# Mutating an antibody Fv against HspQ

The target was the bacterial heat shock protein HspQ.

Target sequence: MIFHLGQIVEHVRFGYRGVVYHCDEEFSLTEEWYDEMAKSKPPKNKPWYGVLVHGSNSATYVAQRHLTLSRNKSRIEHPDVVYYFDEFDGFEYRPRQLN

Starting Fv, numbered sequentially along each chain: VH: QVQLQQSDAELVKPGASVKISCKASGYTSTINQFHWAKQKPEQGLEWIGYIGPFGSTTKYNEKFKGKATLTADKSSSTAYMQLNSLTSEDSAVYFCKRVDLDHWGQGTTLTVSS VL: DIQMTQSPASLSVSVGETVTITCRASENIDDVNAWYQQKQGKSPQLLVYAGSDLADGVPSRFSGSGSGTQYSLKINSLQSEDFGSYYCQHNPDEHWTFGGGTRLEIK

Modelled complex:
Amino acid sequence: MIFHLGQIVEHVRFGYRGVVYHCDEEFSLTEEWYDEMAKSKPPKNKPWYGVLVHGSNSATYVAQRHLTLSRNKSRIEHPDVVYYFDEFDGFEYRPRQLN
Amino acid sequence: QVQLQQSDAELVKPGASVKISCKASGYTSTINQFHWAKQKPEQGLEWIGYIGPFGSTTKYNEKFKGKATLTADKSSSTAYMQLNSLTSEDSAVYFCKRVDLDHWGQGTTLTVSS
Amino acid sequence: DIQMTQSPASLSVSVGETVTITCRASENIDDVNAWYQQKQGKSPQLLVYAGSDLADGVPSRFSGSGSGTQYSLKINSLQSEDFGSYYCQHNPDEHWTFGGGTRLEIK
Repeated sequence: MIFHLGQIVEHVRFGYRGVVYHCDEEFSLTEEWYDEMAKSKPPKNKPWYGVLVHGSNSATYVAQRHLTLSRNKSRIEHPDVVYYFDEFDGFEYRPRQLN
Repeated sequence: QVQLQQSDAELVKPGASVKISCKASGYTSTINQFHWAKQKPEQGLEWIGYIGPFGSTTKYNEKFKGKATLTADKSSSTAYMQLNSLTSEDSAVYFCKRVDLDHWGQGTTLTVSS
Repeated sequence: DIQMTQSPASLSVSVGETVTITCRASENIDDVNAWYQQKQGKSPQLLVYAGSDLADGVPSRFSGSGSGTQYSLKINSLQSEDFGSYYCQHNPDEHWTFGGGTRLEIK
């Protein structure tokens, strides 16, 4: 896995940025979702990430090959950031520790 | 079937202002981030700027600061671009693109008559 | 800011030939690169993103390649519908840069 929780990333196709809030070592959703949503057929046996999309109330599920580290380290505006993270150090977020 | 519909062509006099709209229809996403580009006749694409959701964040190509003002209406999923102090150099087709779509608006032709 | 230098500016070729259009970034852009086709009087249409990934519905005779500062669009076995203008783009979040464009004309 190239990315970890709290990193600010960009989608290489659409150019939006967001913060990684979930990491899977392999694709973990259904075949129906993959057939409907992953039209470019990215590898399922590589990591996939949940991303809180900046400036939205939405999250995306993105194959590793479609993400890069964002050069823009400005805070992510998303209502769920406070539920997943408790600190921002100027370049990435710290995951909340639940127990 | 998300579509980007831009406002109609404009014919205006030098010194005037114009406001071009770009409306996203369909509801496949809440990502309302837009880019704008300019294309003069027989010339290439030139980036004007970006507006984030809810109009809270804007970024401009330095060349267009003071010329273009980007705004958005979150309730209608509509982005706007105002162009001020128009001259013949502003005659062009203007395109919008929503970040989460592969395709662009159809373009709005602006003609500034001298 | 990053500049994208595209070449050639125009190219006259015949149907069936292979064409390569190049784009040089002023610094490493980490494959954050797209290619667009534009027919006269129409909006740009996405061909390639992330340097090498084809957009949905794009024929396999199109391919993108490159890394770092050098990127290319290749069209194998050119078809009559491929004539038009082509643009490279650096498309990170919040800021875009376009190449100067390449006009592809029938010979």

Every structure here was computed, and every verdict rests on predicted interface scores, not measured affinities.

## Light Tyr49 to Gln

Predicted affinity fell when light Tyr49, a framework residue, became Gln. The mutation traded an aromatic ring for a flexible amide, but neither the starting design nor the variant docked convincingly, so contacts could not explain the decline.

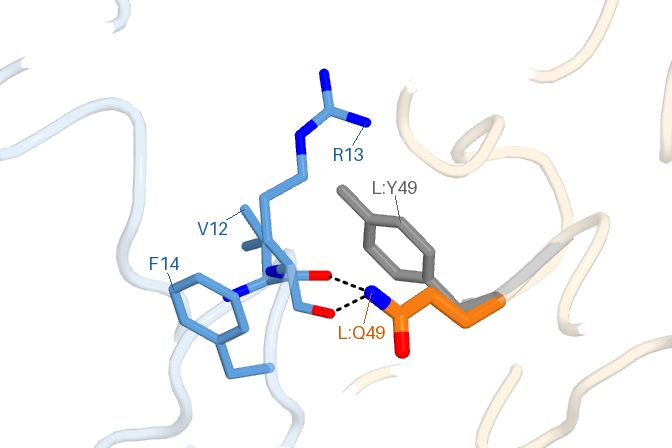
Light Tyr49 to Gln near target Val12, Arg13 and Phe14, with the old binder overlaid on the new pose, the old side chain gray, the new one orange and target residues blue. The close-ups each come from a single predicted structure, whose polar contacts are dashed; some don't hold up in repeat predictions, and the text doesn't count them.

## Heavy Thr30 to Ser, heavy Val99 to Thr, light Asp56 to Phe

This triple variant was inferior by the score. It trimmed a methyl from CDR-H1, added a hydroxyl to CDR-H3 and replaced a charge in CDR-L2 with a ring. The pose remained uncertain, and no single mutation could be blamed.

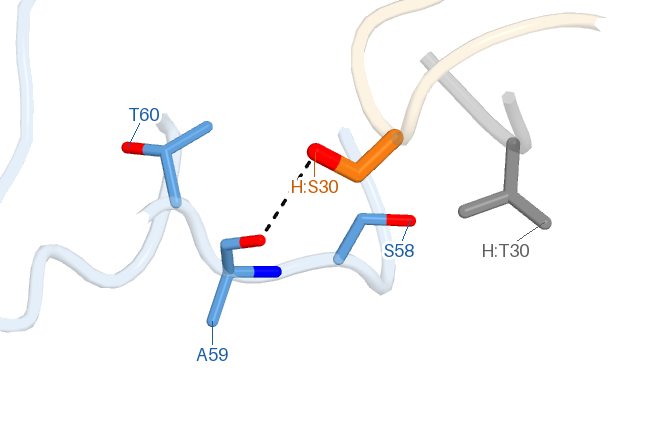
Heavy Thr30 to Ser near target Ser58, Ala59 and Thr60, with the old binder overlaid on the new pose.

## Heavy Thr30 to Ser

With heavy Thr30 to Ser alone, computed binding went up. A credible pose emerged, in which the serine grazed target Ser58. Keeping the hydroxyl while shedding the methyl may have eased the loop's approach, although so faint a contact explained little. The result also suggested that one or both companion mutations had hurt the previous variant. This design became the incumbent.

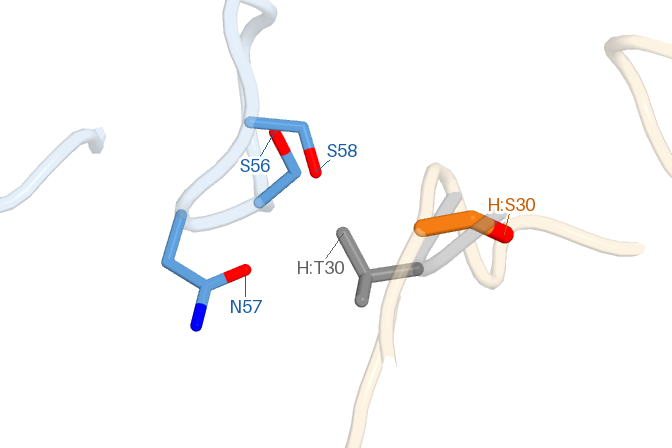
Heavy Thr30 to Ser beside target Ser56, Asn57 and Ser58.

## Heavy Thr57 to Ile, light Pro92 to Glu

The modelled interaction got much weaker with this pair. In the incumbent, heavy Thr57 in CDR-H2 had brushed target Glu77, and light Pro92 in CDR-L3 had sat at the edge of target Glu10 and Gly15. The variant had no dependable pose, leaving the two effects inseparable.

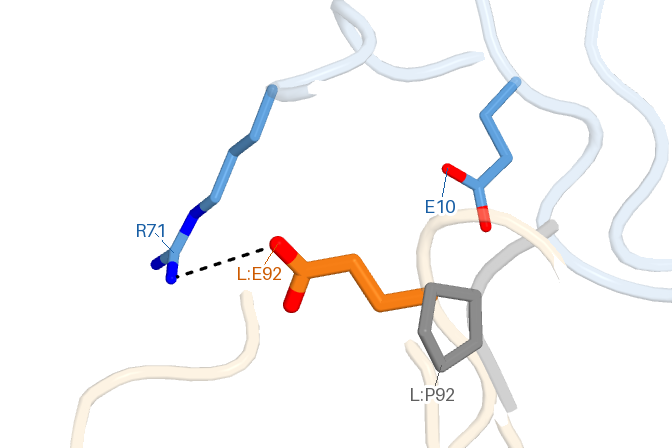
Light Pro92 to Glu with target Glu10 and Arg71.

## Heavy Asp102 to Trp, light Asn28 to Asp

Together, these mutations made predicted affinity fall sharply, and the docking became unreliable. Heavy Asp102 in CDR-H3 had formed a salt bridge with target Arg13, while light Asn28 in CDR-L1 had hydrogen-bonded through its backbone to target Arg71. Tryptophan cannot make a salt bridge, a plausible cause of the drop, but it was not tested alone.

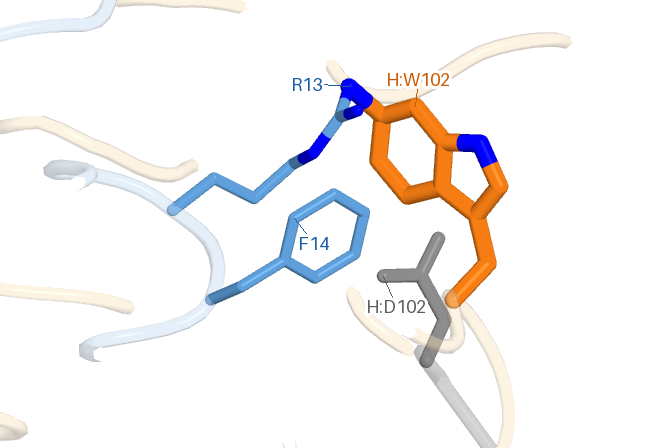
Heavy Asp102 to Trp with target Arg13 and Phe14.

## Heavy Asp100 to Met

Computed binding went down when heavy Asp100 became Met. The aspartate, in CDR-H3, had only skimmed target Phe14. Methionine often suits an aromatic neighbour, yet this variant could not be placed with confidence. The aspartate may have mattered more to the loop's shape than to direct contact.

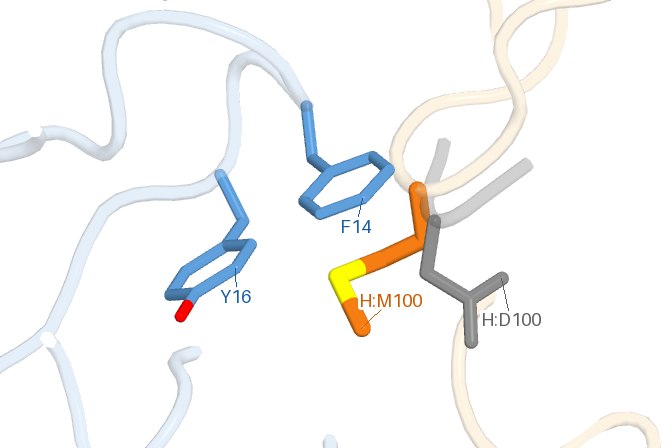
Heavy Asp100 to Met with target Phe14 and Tyr16.

## Heavy Phe54 to Lys, light Pro92 to Glu, light Glu94 to Asn

These mutations were far superior by the score, and all joined the incumbent. Unlike the proline, light Glu92 formed a salt bridge with target Arg71, though it also pressed against the similarly charged target Glu10. Nearby in CDR-L3, light Glu94's hydrogen bond to target His54 gave way to a main-chain bond between Asn94 and target Gly15. Heavy position 54, in CDR-H2, made no lasting contact as either Phe or Lys.

Elsewhere, hydrogen bonds appeared from heavy Ser30 to target Ser58, heavy Gln33 to target Gly55 and light Asn91 to target Phe14, each involving backbone atoms. Light Asp56 lost its salt bridge to target Arg13, and some aromatic contacts went too. The interface seemed to have resettled broadly, so the credit belonged to the set.

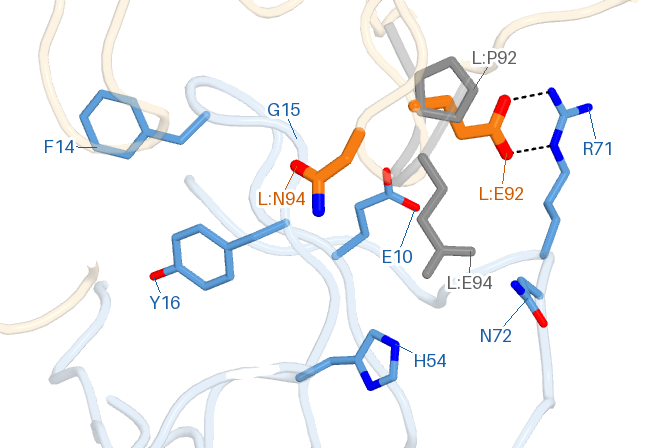
Light Pro92 to Glu and Glu94 to Asn among target Glu10, Gly15, Tyr16, His54 and Arg71.

## Heavy Ser56 to Gly, light Asp56 to Ser, light Glu92 to Arg

Predicted affinity fell steeply for this combination. Light Arg92 gained a salt bridge to target Glu10 and a hydrogen bond to the backbone of target Leu69, but now faced target Arg71 with the same charge. Heavy Gly56 lost a faint contact with target Glu77, and light Ser56 lost those with target Arg13 and Lys39. Heavy Gln33 also released target Gly55. Pairing with Arg71 may have been worth more than pairing with Glu10, although the charge reversal was not isolated.

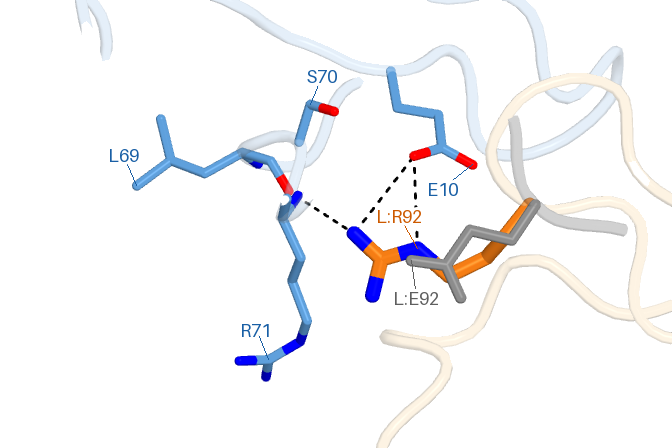
Light Glu92 to Arg with target Glu10, Leu69 and Arg71.

## Light Val32 to Pro

Proline in place of light Val32 made the modelled interaction much weaker. Both residues only grazed target Val12, but light Asn28 lost its hydrogen bond to target Arg71, and light Asn91 its bond to target Phe14. Proline restricts the backbone and lacks an amide hydrogen, so it may have distorted CDR-L1 and displaced its neighbours.

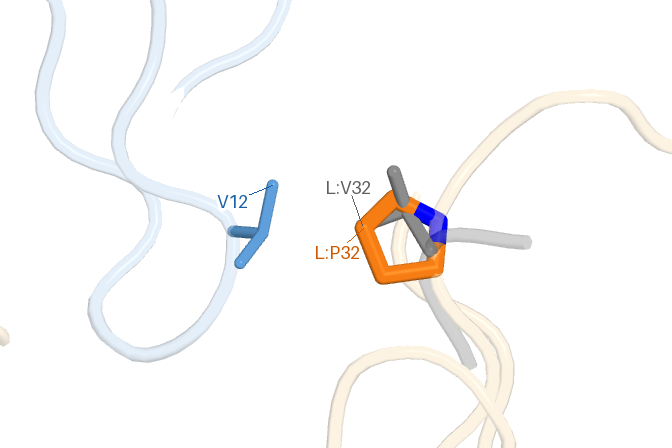
Light Val32 to Pro beside target Val12.

## Heavy Asp100 to Leu

Computed binding went down a long way with Leu at heavy position 100. The leucine nestled against target Phe14 and Tyr16, more contact than aspartate had made. However, hydrogen bonds vanished between heavy Ser30 and target Ser58 and between light Tyr49 and target His66. As with methionine, a hydrophobic replacement did not pay, perhaps because it shifted the wider interface.

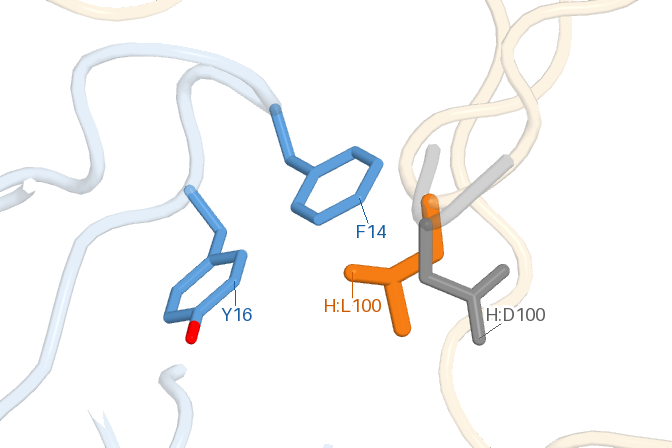
Heavy Asp100 to Leu against target Phe14 and Tyr16.

## Heavy Val99 to Ile

Lengthening heavy Val99 to Ile was inferior by the score. Valine had rested against target Tyr16, and isoleucine reached target Phe14 as well. Meanwhile, light Tyr49 and Asn91 lost their hydrogen bonds to target His66 and Phe14, respectively. Even one extra carbon may have crowded this spot.

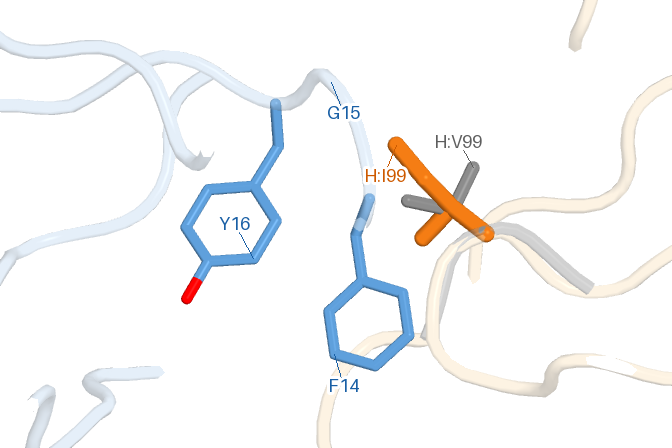
Heavy Val99 to Ile with target Phe14, Gly15 and Tyr16.

## Heavy Thr57 to Ile, heavy Leu101 to Ser

Predicted affinity rose with this pair, which the incumbent kept. Heavy Thr57 had made no persistent contact, whereas the larger, nonpolar Ile57 lay against target His54, Gly55 and Glu77. Heavy position 101 in CDR-H3 stayed on the fringe of target Phe14, and heavy Ile31 gained a backbone hydrogen bond to target Ser58. Isoleucine offered the more visible explanation, without proof. Like light Glu92, it had earlier appeared in a losing variant, a reminder that context matters.

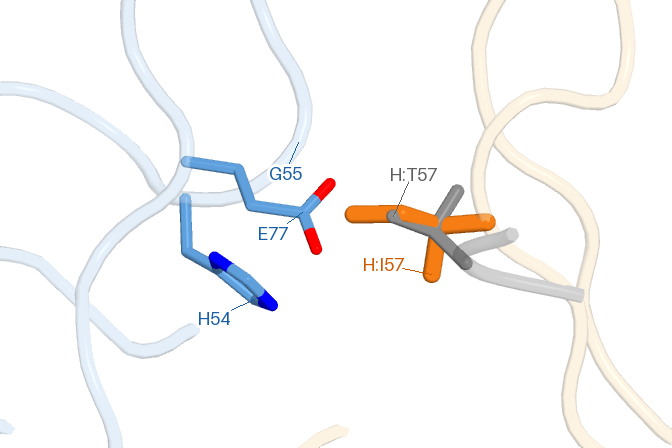
Heavy Thr57 to Ile with target His54, Gly55 and Glu77.

## Light Val32 to Leu

The modelled interaction got stronger when light Val32 became Leu, and the mutation was carried forward. Leucine made firm contact with target Val12, probably by supplying hydrophobic reach without proline's backbone constraint. Light Asp30 took over from light Glu27 in a salt bridge with target Arg71, and light Glu92 no longer crowded target Glu10. Heavy Ile31 and Pro53 settled against target Thr60 and Ser56, respectively, though light Asn91 lost its bond to target Phe14.

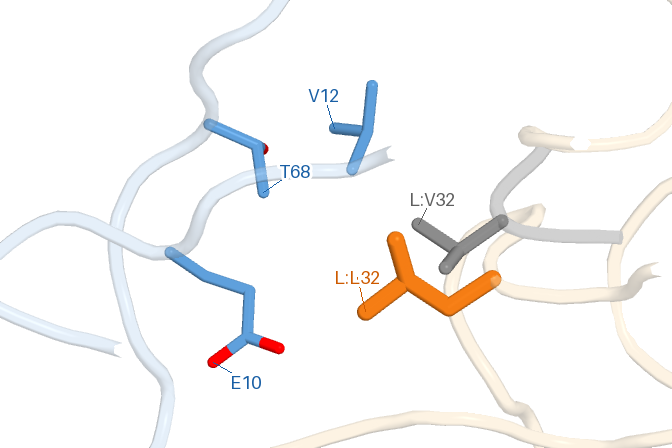
Light Val32 to Leu with target Glu10, Val12 and Thr68.

## Light Asn28 to Glu, light Tyr49 to Val, light His90 to Phe

This variant was far inferior by the score. Light Tyr49 had spanned target Val12, Arg13 and His66, hydrogen-bonding to the histidine, but the short valine retained only Arg13. Light Glu28 preserved the backbone bond to target Arg71, which light position 90 in CDR-L3 merely brushed before and after. Light Asp30's salt bridge to that arginine disappeared. Losing the tyrosine was the likeliest cause, consistent with the earlier glutamine result, though the other mutations could have contributed.

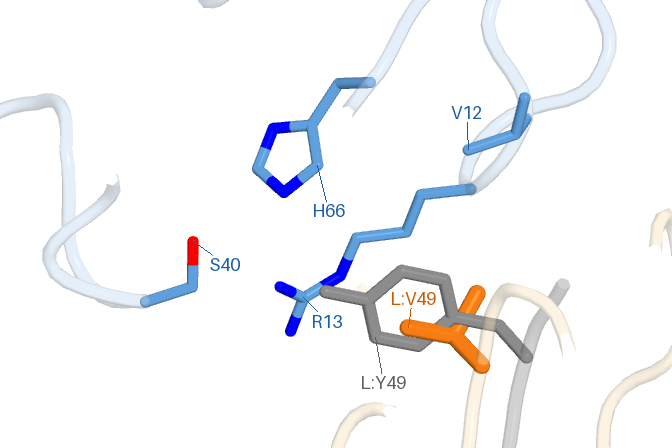
Light Tyr49 to Val with target Val12, Arg13, Ser40 and His66.

## Heavy Ser101 to Trp

Computed binding held roughly level when heavy Ser101 became Trp, so serine stayed. Despite its bulk, tryptophan also only skimmed target Phe14. Light Leu32 gained contact with target Glu10, while heavy Ser30 lost a hydrogen bond to target Ser58. The position appeared tolerant of size.

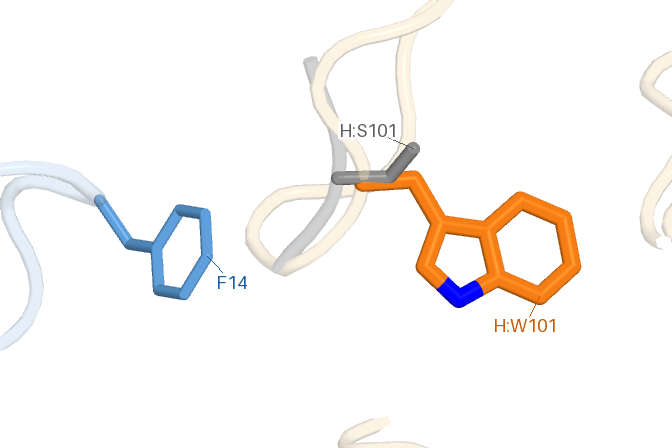
Heavy Ser101 to Trp near target Phe14.

## Light Ala55 to Tyr

Predicted affinity was essentially unchanged by light Ala55 to Tyr, and the incumbent stood. The alanine in CDR-L2 had grazed target Arg13, whereas the ring found no consistent partner. Light Leu46 and Asn91 gained contacts with that arginine, without evident benefit.

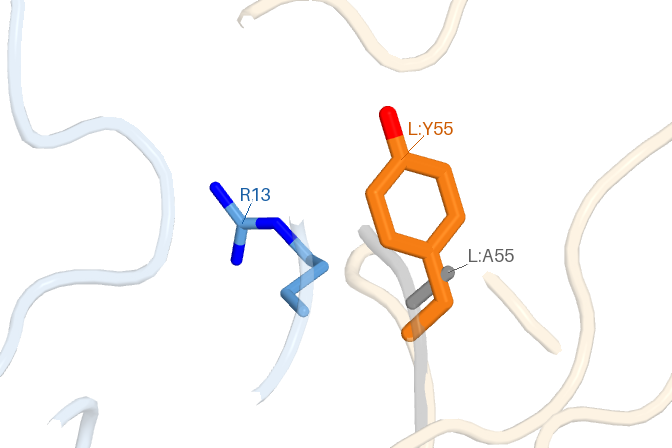
Light Ala55 to Tyr near target Arg13.

## The final design and what the predictions favor

The best design was the variant that introduced light Leu32. It also carried heavy Ser30, Lys54, Ile57 and Ser101, plus light Glu92 and Asn94. Its modelled interface was confident, and its predicted affinity was far above the start's.

Final sequence: VH: QVQLQQSDAELVKPGASVKISCKASGYTSSINQFHWAKQKPEQGLEWIGYIGPKGSITKYNEKFKGKATLTADKSSSTAYMQLNSLTSEDSAVYFCKRVDSDHWGQGTTLTVSS VL: DIQMTQSPASLSVSVGETVTITCRASENIDDLNAWYQQKQGKSPQLLVYAGSDLADGVPSRFSGSGSGTQYSLKINSLQSEDFGSYYCQHNEDNHWTFGGGTRLEIK

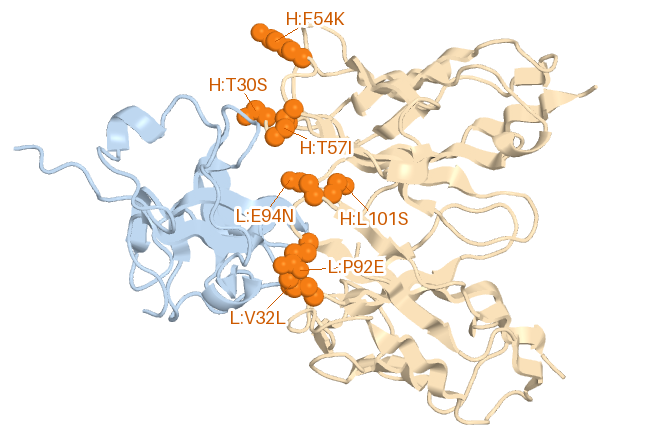
The final complex, with the target pale blue, the binder pale orange and side chains that differ from the start as orange spheres.

The predictions favor acidic partners for the target's arginines: heavy Asp102 and light Asp56 for Arg13, light Asp30 and Glu92 for Arg71, and light Asp93 for Arg17. Around target Val12 they favor leucine's reach at light 32 and the ring and hydroxyl of light Tyr49, which also engaged target His66.

On the heavy chain, they favor a small hydroxyl side chain at position 30 facing target Ser58, and compact nonpolar residues: Ile31 against target Val53 and Thr60, Ile57 against His54 and Gly55, and Val99 against Tyr16. Hydrogen bonds to the target's backbone completed the interface, from heavy Gln33 to His54 and Gly55 and from light Asp93 and Asn94 to Gly15.

The predictions argue against proline at light 32, replacing light Tyr49, and hydrophobic additions at heavy 99 or 100. More tentatively, they disfavor removing heavy Asp102's charge or reversing light Glu92's. Bulk at heavy 101 or light 55 bought nothing, and closer contact with target Phe14 did not make up for hydrogen bonds lost elsewhere.